# Side-chain changes in a minibinder against a sterol-binding protein

The target is a sterol-binding protein from the Bacteroidota/Chlorobiota group.

Target sequence: MAIETLHDLFEAYQKNFVPERAEGIDATFQLHLSGEGGGDFVLRVRDGHLTIEEGVAENPTTTLRASARDWIDLSLGRANPMTLMMTGRLKVSGSIPMATKFQSMFRTG

Starting binder: SEESEEILRRVREILYFLHRWVAPEIEKGPDEEAVDFLADLLEFLREFYRAFEEFVRENGLESEEVEEIKEEFEKLYLFLKESLKKYKEKLENQ

Predicted structure:
């Protein structure tokens, strides 16, 4: 109930990450999140670990662009990612399969 | 409206991109990760179609373009479904 910022969200990502679901995966996810509270973030999955750093990766596996608000809403199940994609509010480039696999690496709820 | 036309164009671009992306992956051959991946893509496409249908319904859209997009969804869906079936058959014969 206390996820209001990207900082809150990223702490939840780290807490809910399931190493077993990321076994054998070596991927870099670039988030470009616009608007208030946004920024550029690099999420790396490697050796069953998730790291999150502010910045820009050289060769990300997948790049995701959205407003920070939309990204939080999507992550909390308050927005439909398909609708966001259709309306241009969520843009995915690079590996779409890896983007879909990213969500499966986290405990729901 | 101009927003509706832009959304229809974007839907077509996404479907085209998915098709172009998925064909080379299918050519790489089957493994268990590819089976899971194709299953996830089929679910993604079902959810995407539902969102598209809702958009069309809510905006009262009835056009040749909408029907063409529905055909593009169906064509890609069948392609993925058949590819998944072939992958599962190959893995069962190992």

All structures here, and every shift in binding, come from computation and have not been checked by experiment.

## Helix 1 against the target's Met86 and Thr87

The first candidate carries R10D and is predicted to bind far worse than the starting design. Arg10, on the binder's first helix, hydrogen-bonds to the backbone of target Met86 and lies against Met86, Thr87 and Gly88. With Asp10, the model cannot place the binder reliably. A backbone carbonyl near a helix end is a likely partner for arginine, and aspartate would offer it a negative charge and no hydrogen to donate. The starting sequence remains the working design.

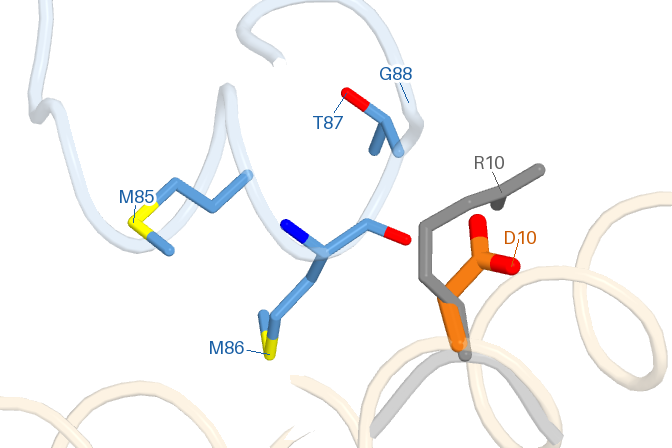
R10D, laid onto the earlier design's pose beside target Met85, Met86, Thr87 and Gly88, with the old side chain gray, the new one orange and the target's residues blue. Only one of the repeated predictions is pictured each time, with dashes for its possible hydrogen bonds; the text follows the consensus of the predictions, so the two can differ.

With I7K, the binder is much less likely to bind, by the model. Ile7 sits about a turn earlier on the same helix, touching target Met86 and Thr87, whereas the lysine version finds no dependable pose. A compact, greasy side chain probably suits this surface better than a long one with a charged tip. Ile7 stays.

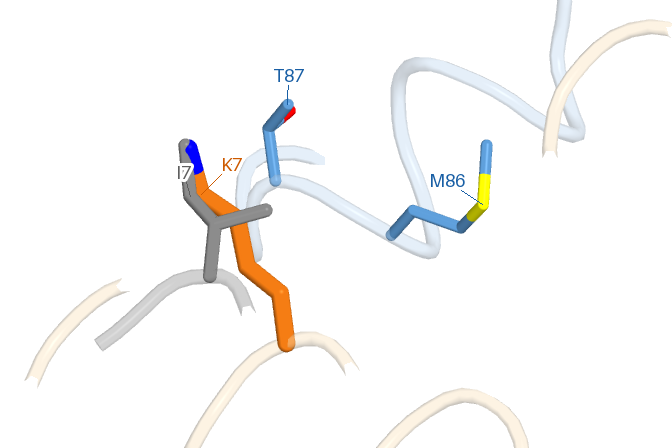
I7K next to target Met86 and Thr87.

## Helix 2 from the target's Pro97 to Met86

The next change, F37W, is predicted to improve binding. Phe37, on the binder's second helix, rests on target Pro97, and Trp37 keeps the same partner. Proline rings stack well against aromatic faces, so the broader indole may simply cover this one more fully. The candidate becomes the working design.

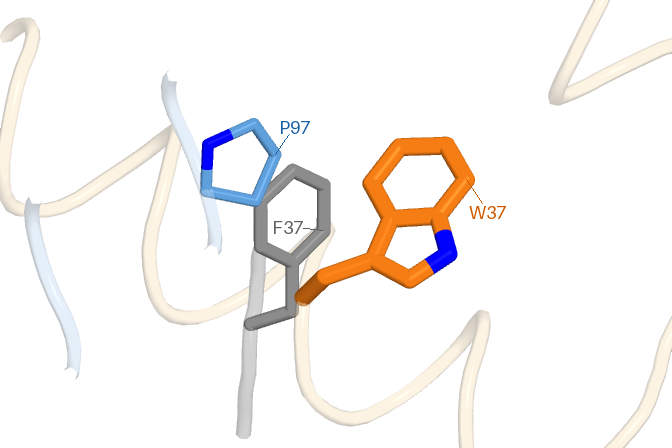
F37W against target Pro97.

F55V gives a candidate that is predicted to bind far worse. In the working design, Phe55 only grazes target Met86, while Val55 settles against it. Elsewhere, however, the binder's Ile7 and Arg10 lose touch with Met86, and its Trp21 leaves target Ser95. The large ring may help hold the binder's helices in position, a job that its light contact with the target would not reveal. Phe55 is retained.

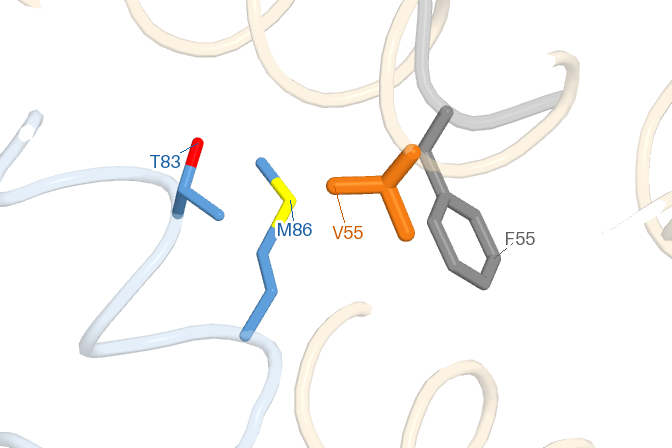
F55V near target Thr83 and Met86.

By the model, F48Y makes the binder far less likely to bind. Phe48 lies against target Met82 and Met86, and so does Tyr48, so the contacts alone do not explain the drop. One plausible cost is the added hydroxyl, which takes up room between nonpolar side chains and may have no hydrogen-bond partner there. The change is discarded.

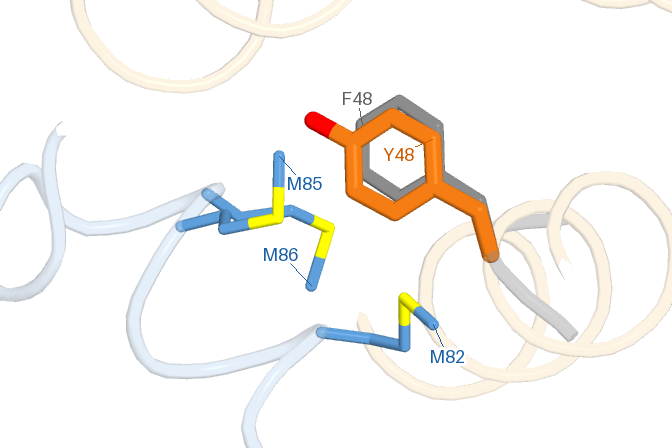
F48Y among target Met82, Met85 and Met86.

## Both helices around the target's methionines

The following candidate combines E6M, R10N and F48L, and is predicted to bind better. Glu6 has no lasting contact with the target, but Met6 reaches Thr87. Asn10 keeps the hydrogen bond to the Met86 backbone while giving up arginine's packing against Met86, Thr87 and Gly88. Leu48 meets Met82 and Met86 as the phenylalanine does, and the binder's Phe44 gains a contact with target Ile96.

Methionine adds nonpolar surface, asparagine can still donate a hydrogen bond, and leucine keeps its site greasy. Any of these could matter, and none can be credited alone. All three changes join Trp37 in the working design.

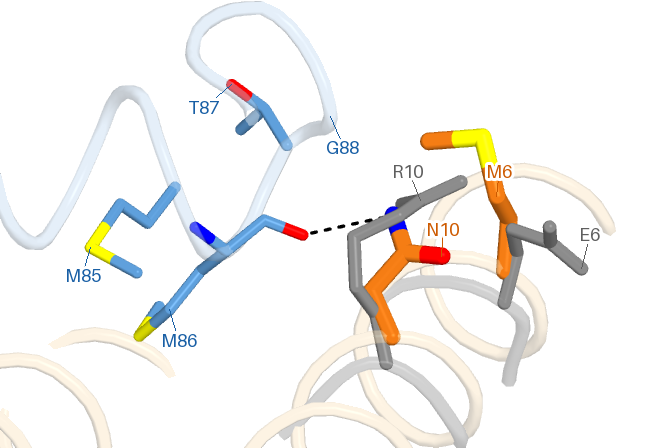
R10N and E6M beside target Met85, Met86, Thr87 and Gly88.

I7V leaves predicted binding about the same. Val7 touches target Met86 and Thr87 just as Ile7 does. Around it, the binder's Asn10 and Ala51 come up against Met86 while Phe55 loses it. Valine is also nonpolar and branched close to the backbone, which seems to be enough here. With no clear gain, the working design keeps Ile7.

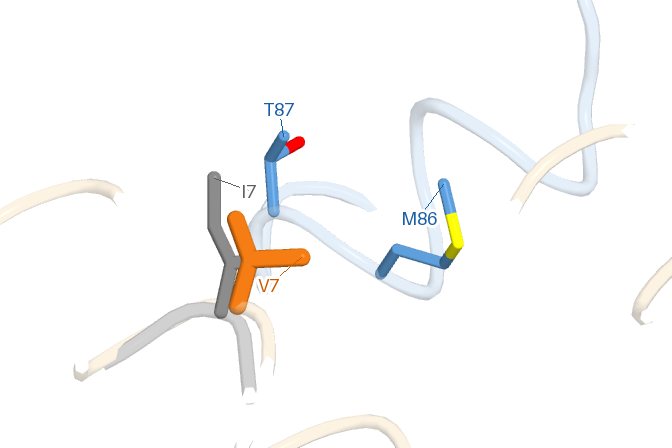
I7V next to target Met86 and Thr87.

Together, F17Y, F44V and E47F are predicted to make binding far worse. On helix 1, Tyr17 keeps the phenylalanine's contacts with target Ser93 and Ile96 and adds a hydrogen bond to the Gly94 backbone. On helix 2, Phe47 touches Met82 as Glu47 does. Phe44 spans Met82, Met85, Ile96 and Thr100, but Val44 reaches only Met82 and Thr100.

A gap left in the middle of the interface is a reasonable suspect, although no candidate tests F44V alone. The new hydrogen bond does not rescue the combination, and none of these changes is kept.

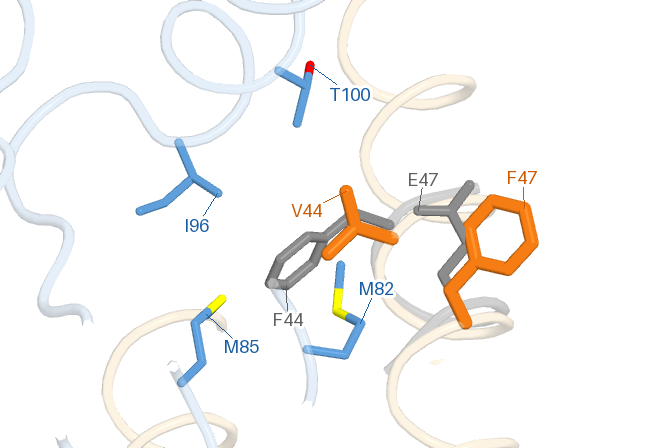
F44V and E47F facing target Met82, Met85, Ile96 and Thr100.

A candidate with D40N, E47L and L48H is much less likely to bind, by the model. In the working design, Asp40 forms a salt bridge with target Lys101, Glu47 lies against Met82, and Leu48 touches Met82 and Met86. After the changes, no trustworthy arrangement of the complex emerges. Asparagine removes the charge that pairs with the lysine, and histidine brings polar atoms to the methionines, as Tyr48 does. Either could hurt, but their effects cannot be separated from each other or from that of Leu47. The working design stands.

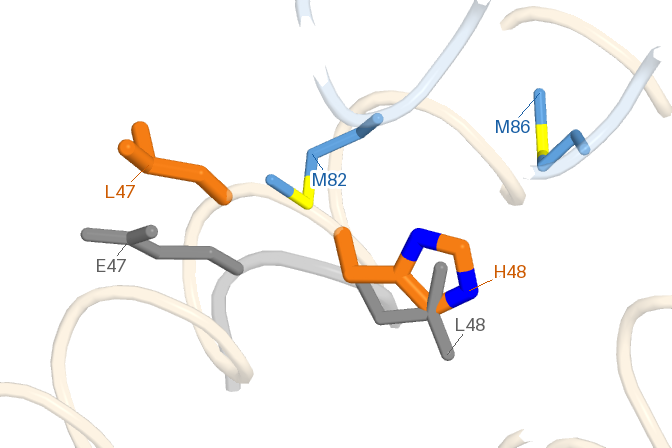
L48H and E47L near target Met82 and Met86.

On helix 1, I7Y, N10M and V11F together are predicted to bind far worse. The original residues all meet target Met86: Ile7 and Val11 through packing, and Asn10 through its backbone hydrogen bond. The model gives the new candidate no convincing placement. The aromatic rings may crowd this spot, and methionine's side chain cannot donate a hydrogen bond. Which matters most is unresolved, and the set is dropped.

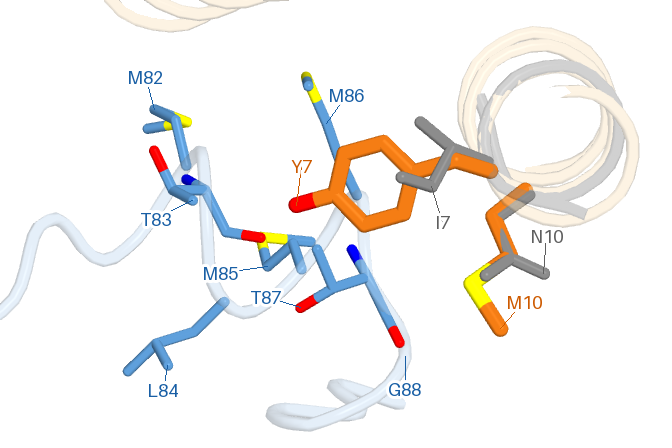
N10M and I7Y, laid onto the earlier design's pose along target Met82 through Gly88.

Predicted binding is far worse with I7L, N10L and W37I. These changes replace Ile7 at target Met86 and Thr87, Asn10 at the Met86 backbone and Trp37 at Pro97, and the resulting pose is too uncertain to read. Like Asp10 and Met10, Leu10 has no side-chain donor, which fits the idea that this position needs one. Yet the aromatic face over Pro97 disappears too, and leucine branches differently from isoleucine, so the cause remains open. The working design is unchanged.

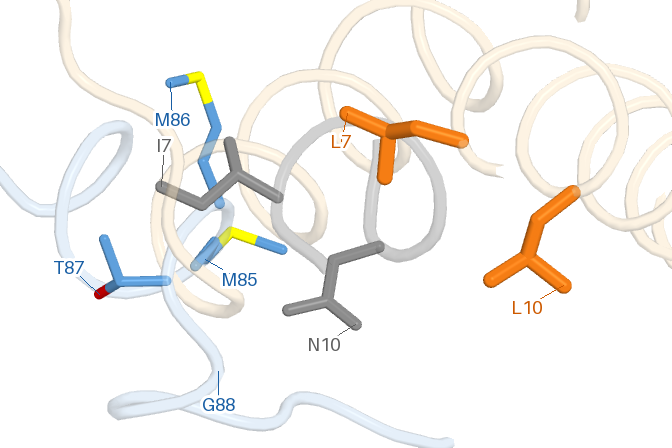
N10L and I7L, laid onto the earlier design's pose beside target Met85, Met86, Thr87 and Gly88.

## The edges and centre of the binding face

With E47Q, the binder is about as likely to bind as before, by the model. Gln47 leans on target Met82 as Glu47 does, and the binder's Phe17 picks up a contact with target Gly94. The two side chains have nearly the same shape, which suggests that the contact depends little on the negative charge. Glu47 stays in the working design.

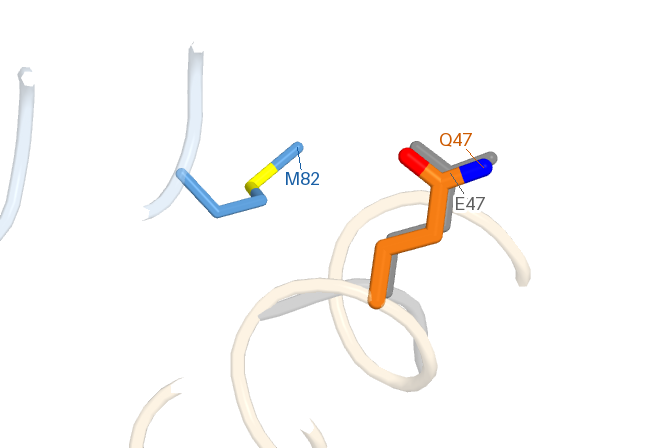
E47Q against target Met82.

The W37G candidate is predicted to bind worse. Trp37 covers target Pro97, while glycine, with no side chain, hardly reaches it. Glycine also tends to loosen a helix. Taken with the gain from F37W, this suggests that a broad ring over the proline is useful. Trp37 is kept.

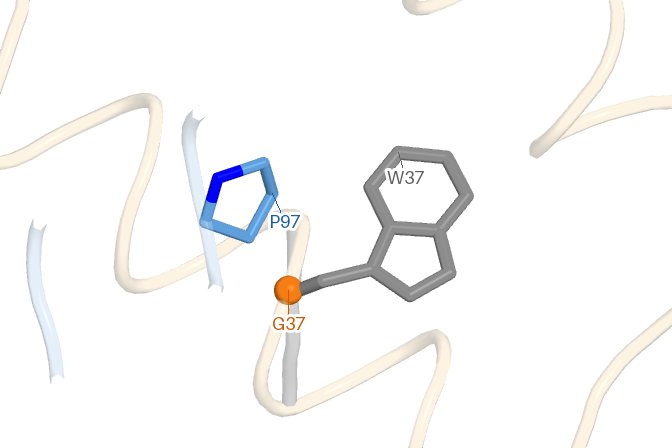
W37G opposite target Pro97.

Combining M6T, D40W and F55I makes the binder far less likely to bind, by the model. Met6 rests on target Thr87, whereas Thr6 merely brushes Met86. Trp40 gives up the salt bridge to Lys101 for contact with Pro97 and Thr100, including a hydrogen bond to Thr100. Ile55 keeps the Met86 contact of Phe55 and adds Thr83.

The effects spread further. The binder's Asn10 and Phe52 gain contact with Met86, but its Asp36 loses a salt bridge to Lys101, Trp37 leaves Pro97 and Leu41 leaves Ile96. The bulky Trp40 may displace its neighbours, though losing the ring at position 55 could also be costly, as F55V suggests. None of the changes is adopted.

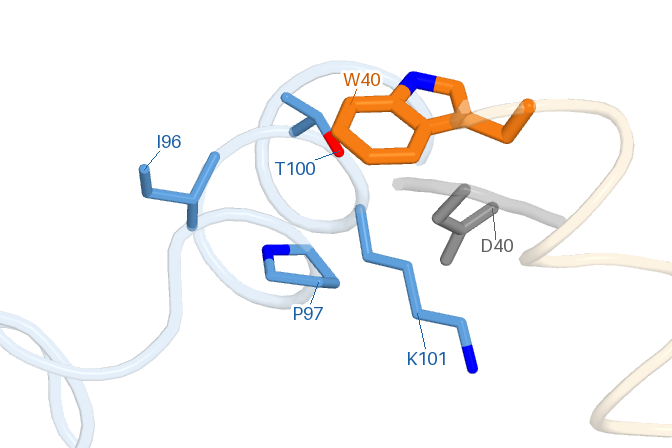
D40W near target Ile96, Pro97, Thr100 and Lys101.

For L41F, the prediction is much worse binding. Leu41, on helix 2, touches both Ile96 and Pro97 of the target, but Phe41 holds only Ile96. The binder's Trp21 gains packing and a backbone hydrogen bond at target Gly94, and Ala51 reaches Met86. Meanwhile, Asp36 loses its salt bridge to Lys101 and Phe55 loses Met86. Such scattered effects suggest that the ring fits poorly and shifts the whole binder. Leu41 remains.

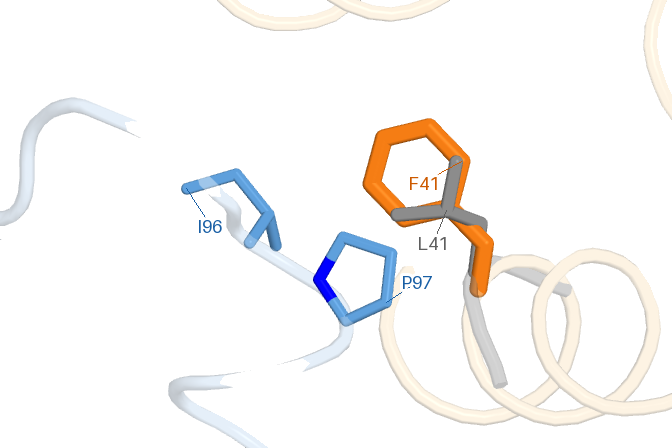
L41F beside target Ile96 and Pro97.

V11L is predicted to bind far worse. Val11, on helix 1, sits against target Met86, and Leu11 does too, so the contacts offer no clear explanation. The space may be too tight for anything larger than valine, a reading consistent with the combination containing Phe11. The working design keeps Val11.

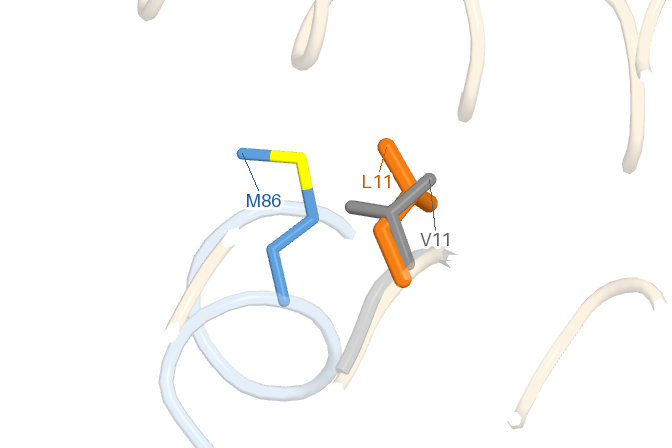
V11L against target Met86.

## The whole complex

The best design carries E6M, R10N, F37W and F48L. It is predicted to bind far better than the start, and the model is confident about its interface.

Final binder: SEESEMILRNVREILYFLHRWVAPEIEKGPDEEAVDWLADLLEFLRELYRAFEEFVRENGLESEEVEEIKEEFEKLYLFLKESLKKYKEKLENQ

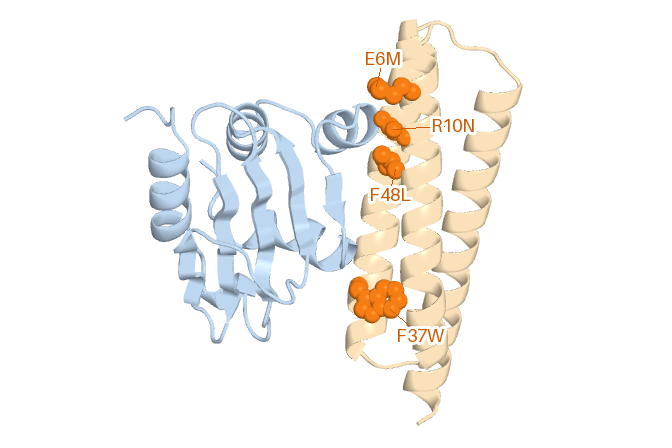
The final complex, with the target pale blue, the binder pale orange and the side chains that differ from the start as orange spheres.

## What this target wants from a binder

The predictions favor closely fitted nonpolar side chains around the target's Met82, Met85 and Met86. On the binder, that means isoleucine or valine at position 7, valine at 11, leucine or phenylalanine at 48 and phenylalanine at 55. Ile14 covers Met85, and Phe44 links the methionines to Ile96 and Thr100, though neither is tested alone.

At the Met86 backbone, the model appears to prefer a hydrogen-bond donor at binder position 10, either asparagine or arginine. Nearby, Met6 covers target Thr87, with its individual benefit unknown. Position 47 accepts glutamate or glutamine.

Around the target's Ile96 and Pro97, the predictions favor tryptophan at binder position 37 and leucine at 41, with Phe17, Leu18 and Trp21 completing the patch. The binder's Asp36 and Asp40 pair with target Lys101 and look worth preserving, although the evidence is indirect.

The predictions argue against lysine at binder position 7, aspartate at 10, tyrosine at 48, extra bulk at 11 or 41, and much smaller residues at 37 or 55. They favor keeping the existing fit intact, since a new contact or hydrogen bond can come with larger losses elsewhere.